# Shaping an antibody Fv against a Cro/C1-type helix-turn-helix domain

The target is a Cro/C1-type HTH DNA-binding domain-containing protein from Sphingobacteriaceae, possibly just one domain of it: MPPQYIDRDSLSKVREKLWAASQNKGITLEDIQDRTNFSYSQVYRIVRGKNNISVSHVMEVCRALELQPSQVFNFDIEIPKFSPLRKDLKGNSSKKK

The starting antibody Fv is: VH: QVQLQESGPGLVKPSQTLSLTCTVSAYSITSVDFWNWIRQHPGKGLEWIGYIDNAGNTRYNPSLKSRVTISRDTSKNQFSLKLSSVTAADTAVYYCARATVTSSLLSWGQGTTLTVSS VL: DIQMTQSPSSLSASVGDRVTITCRASQNVDEFLAWYQQKPGKVPKPLIYSADDLQSGVPSRFSGSGSGTDFTLTISSLQPEDVATYFCHQDFHMRMTFGAGTKLELK

This is the structural model for those sequences.
Amino acid sequence: MPPQYIDRDSLSKVREKLWAASQNKGITLEDIQDRTNFSYSQVYRIVRGKNNISVSHVMEVCRALELQPSQVFNFDIEIPKFSPLRKDLKGNSSKKK
Amino acid sequence: QVQLQESGPGLVKPSQTLSLTCTVSAYSITSVDFWNWIRQHPGKGLEWIGYIDNAGNTRYNPSLKSRVTISRDTSKNQFSLKLSSVTAADTAVYYCARATVTSSLLSWGQGTTLTVSS
Amino acid sequence: DIQMTQSPSSLSASVGDRVTITCRASQNVDEFLAWYQQKPGKVPKPLIYSADDLQSGVPSRFSGSGSGTDFTLTISSLQPEDVATYFCHQDFHMRMTFGAGTKLELK
């Protein structure tokens, strides 16, 4: 099977937000388990692990934490330099005066 | 850079309560982290005692749970360990240490030796 | 309670040797394993977290591998300053336990 892409830095930021909400709201990992019907181990891996988590799992944990996803995904990412767009490789549909 | 420093009496008599304090500087103990106590017996490995987290929740080593209380004083940026009914087996170097959500014990205090002796 | 078994308990090696230290958990700990270095008279220093992630400032000759129950710390080319005791540590479900340590000495 091909290796799965993992953005560990972004996942770490997401996980820090989830953990902070859990601790500050007093909603324990056991409470998240009860509210999501995920196993405790699955909740633990979502909050503290380093592997990919599906957006669906993040949303369900957000619901359990009474937290909006916008409070979790409010960080910048590095935007690399890319090769030119295909339209820019053709190069010449734009006119200059 | 976060710094942790243990303080306490150095010597405690059997059956008394050991009390240690960790003073944290350059970082708030109400930040999203776990504030741990760990000990190292002479010539032996490390033993985790417990933690208090940023919200004041505690978790303890089951083998010590009946004798351990970890507390904090956020106004002094300190957290403390009380271990009751001590015996010679509790003689150790005691460390406080910070763990984060995504990492293990990143920052350690210098350790303080505590001896239980008559 | 999850017990951590380190092997060997001690070893001697020469400068430039590849050194391998292992840690076995009595139950699955996923990737929640860390390695620490403790030099004589010093506090433990973090080396590896999450099984294979190198802590900032740690030389690249150190590496970690494994998941589940079997973990390895490797020093690719031993240096004199690597004389220390090495501990593994698991914190799965925030119930932390340590291995008994591996004492590494120079020949």
């Amino acid at each position: 099977m091909p290796p799965q892409y993992i953005d560990r830095d972004s996942l770490s930021k997401v996980r820090e937000k989830l953990w902070a909400a859990s601790q500050n709201k007093g909603i324990t990992l056991e409470d998240i388990q009860d509210r999501t019907n995920f196993s405790y181990s699955q909740v633990y891996r979502i909050v503290r692990g380093k592997n990919n988590i599906s957006v669906s799992h993040v949303m369900e944990v957000c619901r359990a934490l009474e937290l909006q996803p916008s409070q979790v995904f409010n960080f910048d990412i590095e935007i690399p330099k890319f090769s030119p767009l295909r339209k820019d490789l053709k190069g010449n549909s734009s006119k200059k005066k | 850079q976060v710094q942790l420093q243990e303080s306490g009496p150095g010597l405690v008599k059997p059956s008394q309560t050991l009390s240690l304090t960790c003073t944290v500087s350059a970082y708030s103990i109400t930040s999203v982290d776990f504030w741990n106590w760990i000990r190292q017996h002479p010539g032996k490995g490390l033993e985790w005692i417990g933690y208090i987290d940023n919200a004041g929740n505690t978790r303890y080593n089951p083998s010590l749970k009946s004798r351990v209380t970890i507390s904090r004083d956020t106004s002094k940026n300190q957290f403390s360990l009380k271990l009751s009914s001590v015996t010679a087996a509790d003689t150790a170097v005691y460390y406080c240490a910070r763990a984060t959500v995504t990492s293990s014990l990143l920052s350690w205090g210098q350790g303080t030796t505590l001896t239980v002796s008559s | 309670d999850i017990q951590m078994t380190q092997s060997p308990s001690s070893l001697s090696a020469s400068v430039g040797d590849r050194v391998t230290i292992t840690c076995r958990a009595s139950q699955n700990v996923d990737e929640f394993l860390a390695w620490y270095q403790q030099k004589p008279g010093k506090v433990p220093k973090p080396l590896i977290y999450s099984a294979d992630d190198l802590q900032s400032g740690v030389p690249s000759r150190f590496s970690g591998s494994g998941s589940g129950t079997d973990f390895t710390l490797t020093i690719s080319s031993l240096q004199p300053e690597d004389v220390a005791t090495y501990f593994c540590h698991q914190d799965f479900h925030m119930r932390m336990t340590f291995g008994a340590g591996t004492k590494l000495e120079l020949k």

The site is mostly helical and rich in basic and aromatic side chains. Initially the heavy chain meets target Trp19 and Gln23, the light chain meets Arg8, Tyr40, Tyr44, Arg45 and Lys50, and both reach Arg48. Binder residues carry H: or L:, target residues have no prefix, and numbering is sequential along each chain. All structures and binding outcomes here are computed, with no experiment behind them.

## 1. H:F34E

Basically, H:F34E pushes predicted binding sharply downward. H:Phe34 in CDR-H1 lies against Trp19, and a charged carboxylate is probably a poor substitute beside that indole. The mutant cannot be placed reliably, so its contacts are unknown.

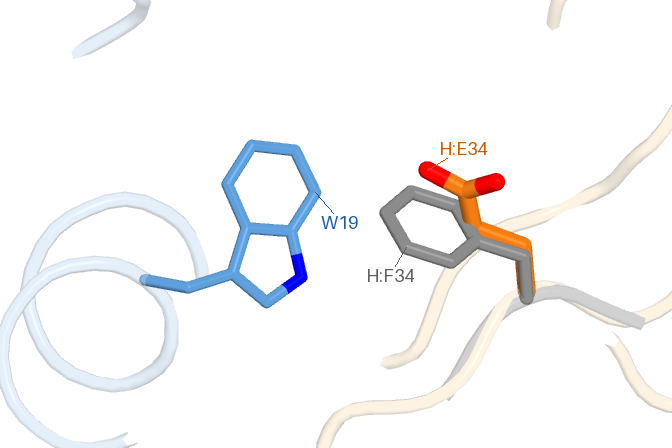
H:F34E beside Trp19, overlaid on the earlier pose, with the old side chain gray, the new one orange and target residues blue. Only one of the repeated predictions is pictured each time, with dashes for its possible hydrogen bonds; only those that persist from model to model count as bonds in the text.

## 2. H:D53G/L:E31A/L:D53Y

The H:D53G/L:E31A/L:D53Y mutation boosts predicted affinity and is carried forward. In CDR-L2, L:Tyr53 trades salt bridges to Arg8 and Lys50 for packing on both and a hydrogen bond to the Lys50 backbone. Their long aliphatic stems plausibly suit a ring. L:Ala31 still touches Lys50 but loses its hydrogen bond, while H:53 has no steady contact either way. Elsewhere, H:Phe34 gains Arg48. No single replacement can take the credit.

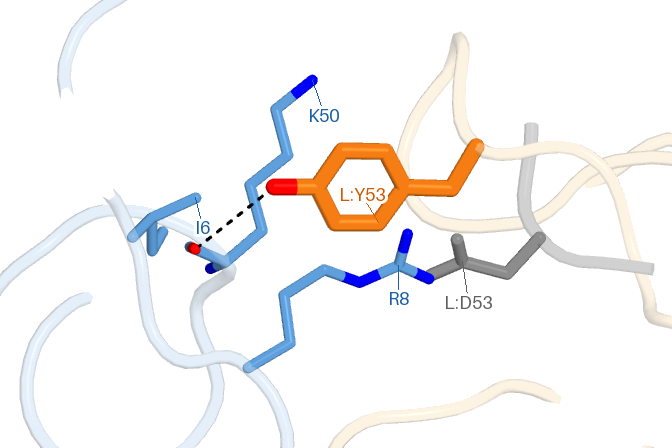
L:D53Y with Ile6, Arg8 and Lys50.

## 3. L:S50K/L:Y53W/L:F92M

Consider L:S50K/L:Y53W/L:F92M. Relative to the best design so far, predicted affinity is lowered. L:Lys50 adds a hydrogen bond to the Arg48 backbone, but brings positive charge to a basic patch. L:Trp53 keeps the tyrosine's packing without its hydrogen bond, and L:Met92 only grazes Tyr44, where phenylalanine packed. Any of these could contribute.

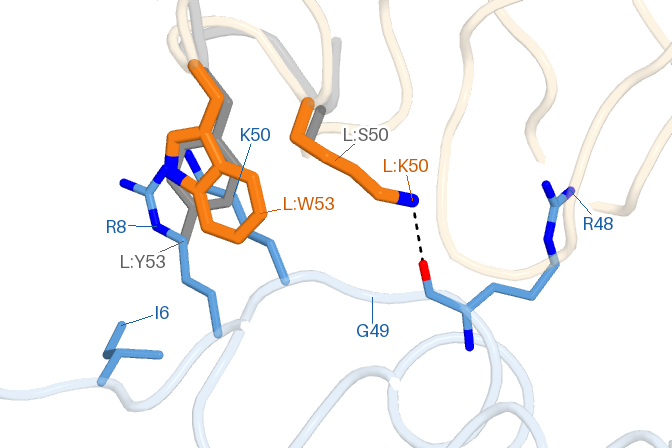
L:Y53W and L:S50K with Arg8, Arg48, Gly49 and Lys50.

## 4. L:D52Y

Basically, L:D52Y pushes predicted binding upward, and it is kept. This CDR-L2 aspartate paired with Lys50, whereas the tyrosine makes no lasting target contact. Lys50 also leaves L:Ser50, and H:Thr102 in CDR-H3 now hydrogen-bonds to it and packs on both it and Arg48. The benefit seems indirect, perhaps from freeing the lysine for another partner.

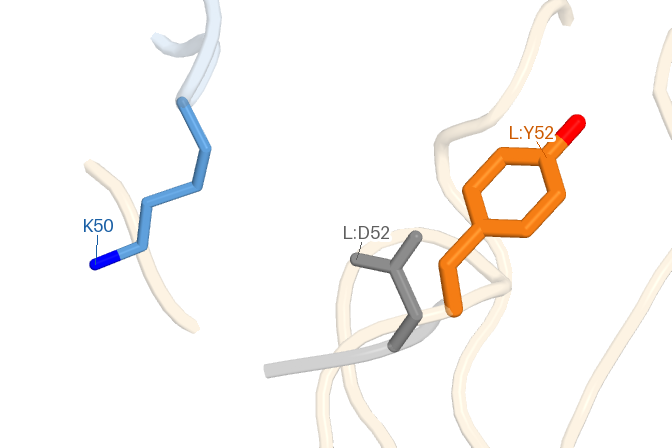
L:D52Y with Lys50.

## 5. H:A55L/L:N28Y/L:H93M

The H:A55L/L:N28Y/L:H93M mutation severely compromises predicted affinity. Beforehand, H:Ala55 rests on Gln23, L:Asn28 brushes Ser41, and L:His93 packs on Tyr40. Added bulk or the lost histidine ring could be responsible, but without a dependable pose the cause stays open.

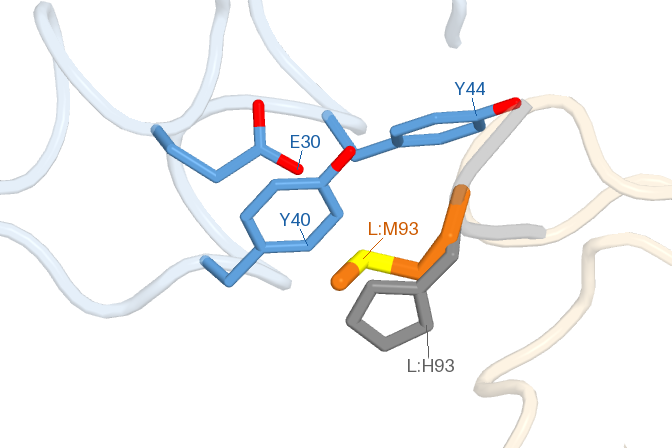
L:H93M overlaid on the earlier pose, with Glu30, Tyr40 and Tyr44.

## 6. H:R59S/L:Y53A/L:F92Y

Consider H:R59S/L:Y53A/L:F92Y. Predicted affinity falls below that of the best design so far. L:Tyr92 preserves the packing on Tyr40, Ser41 and Tyr44 and adds a hydrogen bond to Ser41. However, L:Ala53 gives up Arg8 and Lys50, and H:Thr102 loses its hydrogen bond to Lys50. H:59 makes no steady contact in either form. Removing the L:53 ring is a likely cost, though it is not tested alone.

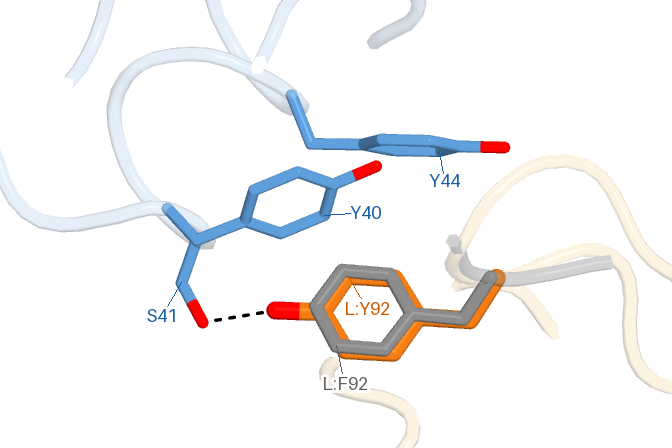
L:F92Y with Tyr40, Ser41 and Tyr44.

## 7. H:F34E

Basically, H:F34E pushes predicted binding downward on this newer background too. This time there is a pose to read: the glutamate forms a salt bridge with Arg48, replacing phenylalanine's packing on Trp19 and Arg48. Meanwhile L:Asp91 loses its own bridge to Arg48, and L:Phe32 loses contact with it. The new acid apparently competes for an arginine that already has good partners.

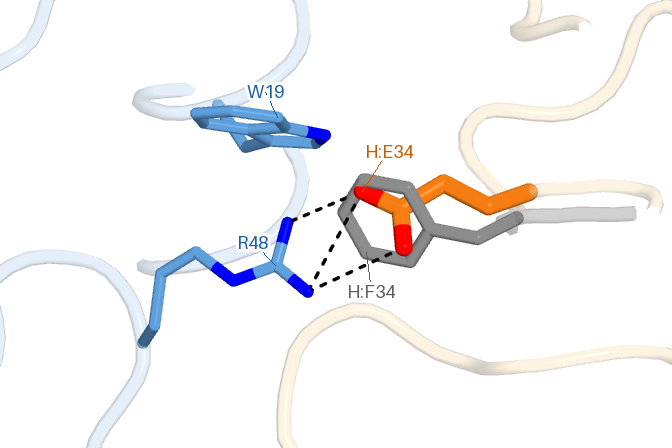
H:F34E with Trp19 and Arg48.

## 8. L:S50N

The L:S50N mutation leaves predicted affinity about the same and is not adopted. Asparagine packs on Lys50, which serine only skims, but that extra contact at the CDR-L2 edge seems to be worth little.

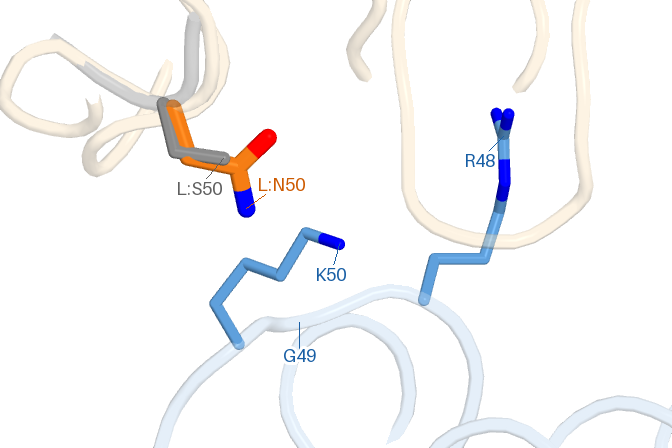
L:S50N with Arg48, Gly49 and Lys50.

## 9. H:T100W/H:T102Q/L:A31D

Consider H:T100W/H:T102Q/L:A31D. Predicted affinity drops steeply, and no trustworthy pose emerges. In the parent, H:Thr100 makes a backbone hydrogen bond to Arg48, H:Thr102 fits against Arg15, Arg48 and Lys50, and L:Ala31 has no steady contact. Larger side chains may crowd CDR-H3, although the aspartate cannot be ruled out.

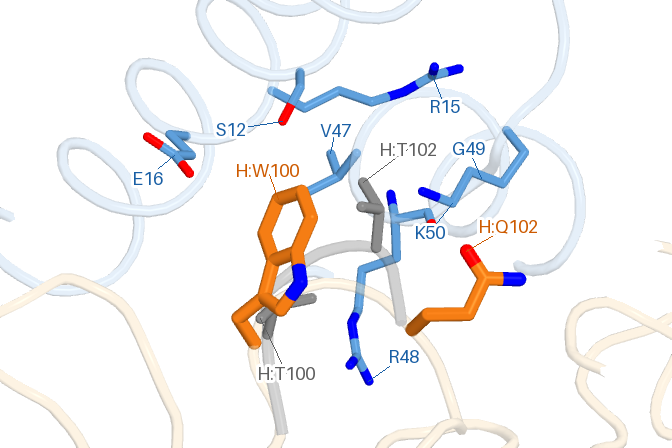
H:T102Q and H:T100W overlaid on the earlier pose, with Arg15, Arg48 and Lys50 among their neighbours.

## 10. H:N54L

Basically, H:N54L pushes predicted binding upward, and this mutant becomes the best design so far. The CDR-H2 asparagine makes only glancing contact with Trp19, Gln23 and Asn24. Leucine settles on Ala20 and Gln23, and H:Val32 gains packing on Trp19. A nonpolar side chain probably suits the alanine methyl and glutamine stem better. The gain comes despite H:Asp33 now lying near the like-charged Glu16.

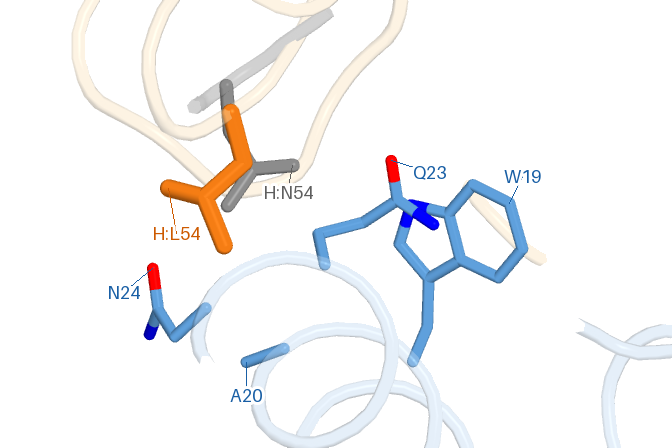
H:N54L with Trp19, Ala20, Gln23 and Asn24.

## 11. H:V32L/L:Y49V/L:D91E

The H:V32L/L:Y49V/L:D91E mutation badly compromises predicted affinity. H:Leu32 retains Glu16 and Ala20 but loses Trp19, and the framework replacement L:Val49 scarcely reaches Lys50, on which tyrosine packed. L:Glu91 keeps the backbone hydrogen bond to Tyr44 but loses the Arg48 salt bridge, suggesting that length matters as well as charge. H:Val101 also comes off Arg48. The blame cannot be apportioned.

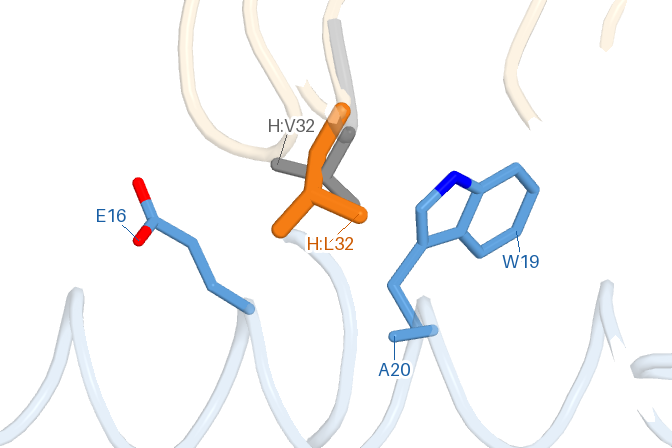
H:V32L with Glu16, Trp19 and Ala20.

## 12. H:F34N/H:T100S/L:F92E

Consider H:F34N/H:T100S/L:F92E. Predicted affinity is greatly lowered, with no reliable placement on the target. The mutant removes one ring from Trp19 and Arg48 and another from Tyr40, Ser41 and Tyr44. Serine could in principle retain the H:100 backbone bond to Arg48, so the lost aromatic surfaces are the likelier explanation.

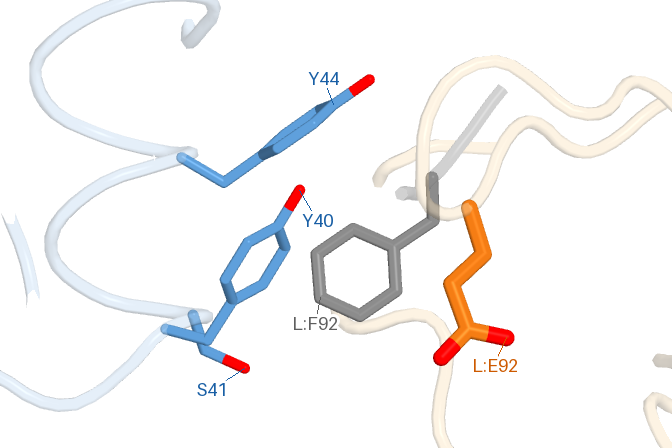
L:F92E overlaid on the earlier pose, with Tyr40, Ser41 and Tyr44.

## 13. L:D91H

Basically, L:D91H pushes predicted binding far downward, leaving the pose uncertain. L:Asp91 in CDR-L3 makes a backbone hydrogen bond to Tyr44 and a salt bridge to Arg48. Histidine is bulkier and lacks the negative charge, so this lone replacement argues that the aspartate's fit to Arg48 is important.

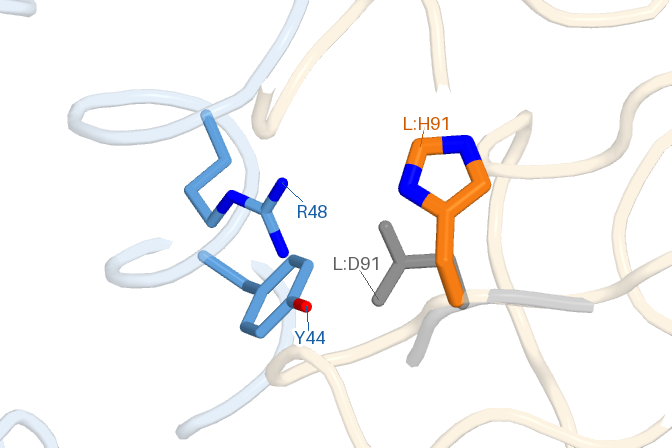
L:D91H overlaid on the earlier pose, with Tyr44 and Arg48.

## 14. L:N28V/L:F32W/L:D91T

The L:N28V/L:F32W/L:D91T mutation heavily compromises predicted affinity and yields no convincing pose. Threonine cannot replace the L:Asp91 salt bridge, which may be explanation enough. Tryptophan might also overfill the space L:Phe32 occupies against Tyr44, Arg45, Arg48 and Gly49. L:Asn28 has only a slight contact with Ser41 to lose.

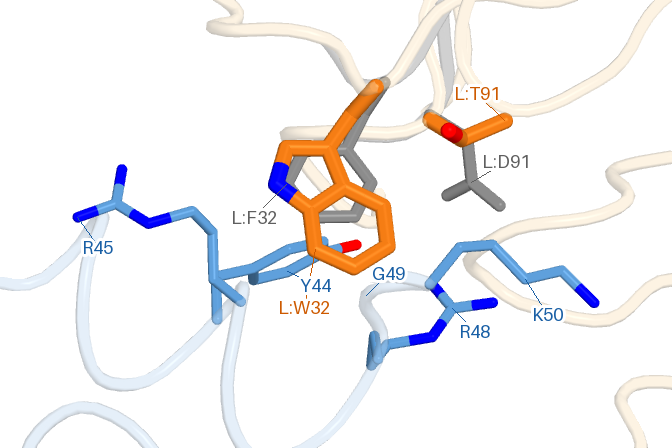
L:F32W and L:D91T overlaid on the earlier pose, with Tyr44, Arg45, Arg48, Gly49 and Lys50.

## 15. L:F32N

Consider L:F32N. Against the best design so far, predicted affinity is much lower. In CDR-L1, asparagine exchanges the ring's broad packing from Tyr44 to Gly49 for a hydrogen bond to Lys50. H:Thr102 gains hydrogen bonds too, but H:Thr100, H:Val101 and H:Thr102 all lose contacts with Arg48. The phenylalanine seems to help hold that arginine where CDR-H3 can engage it.

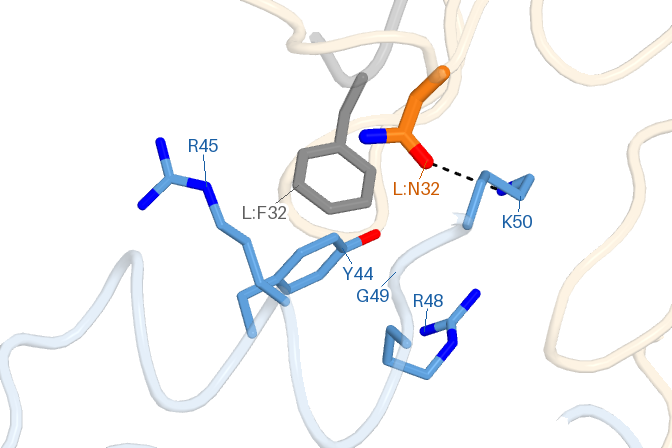
L:F32N with Tyr44, Arg45, Arg48, Gly49 and Lys50.

## What the target wants

The best design overall is mutant 10, carrying H:D53G/H:N54L/L:E31A/L:D52Y/L:D53Y. It has a confidently modelled interface and is predicted to bind far better than the start.

Its sequence is: VH: QVQLQESGPGLVKPSQTLSLTCTVSAYSITSVDFWNWIRQHPGKGLEWIGYIGLAGNTRYNPSLKSRVTISRDTSKNQFSLKLSSVTAADTAVYYCARATVTSSLLSWGQGTTLTVSS VL: DIQMTQSPSSLSASVGDRVTITCRASQNVDAFLAWYQQKPGKVPKPLIYSAYYLQSGVPSRFSGSGSGTDFTLTISSLQPEDVATYFCHQDFHMRMTFGAGTKLELK

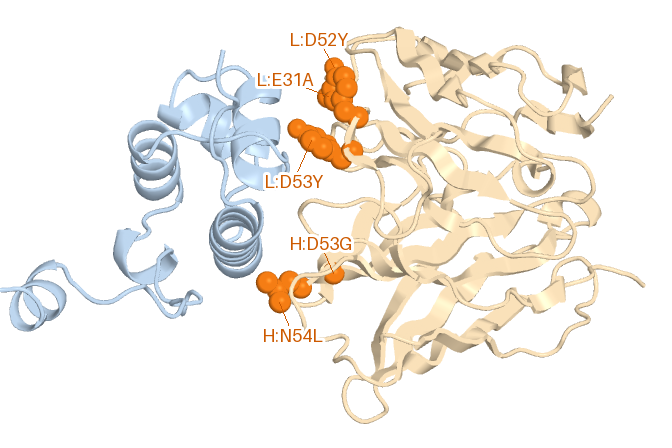
The final complex, with the target pale blue, the binder pale orange and side chains that differ from the start as orange spheres.

The predictions favor an interface built around Arg48, with aspartate at L:91 pairing with its charge, phenylalanines at H:34 and L:32 packing on it, and H:Thr100, H:Val101 and H:Thr102 close alongside. Around Trp19, Ala20 and Gln23 they favor nonpolar surface, supplied by H:Val32, H:Phe34 and H:Leu54. The Tyr40 and Tyr44 patch appears to suit the rings of L:Phe92 and L:His93, supported by L:Met94, though these positions are never tested singly.

Near Arg8 and Lys50, the favored designs have tyrosines at L:52 and L:53 in place of aspartates, so a basic surface does not call for acids everywhere. The predictions argue against polar replacements for H:Phe34 or L:Phe32, against altering L:Asp91 and, less firmly, against enlarging the CDR-H3 threonines. In these models, a new hydrogen bond or salt bridge does not repay the loss of packing around Arg48.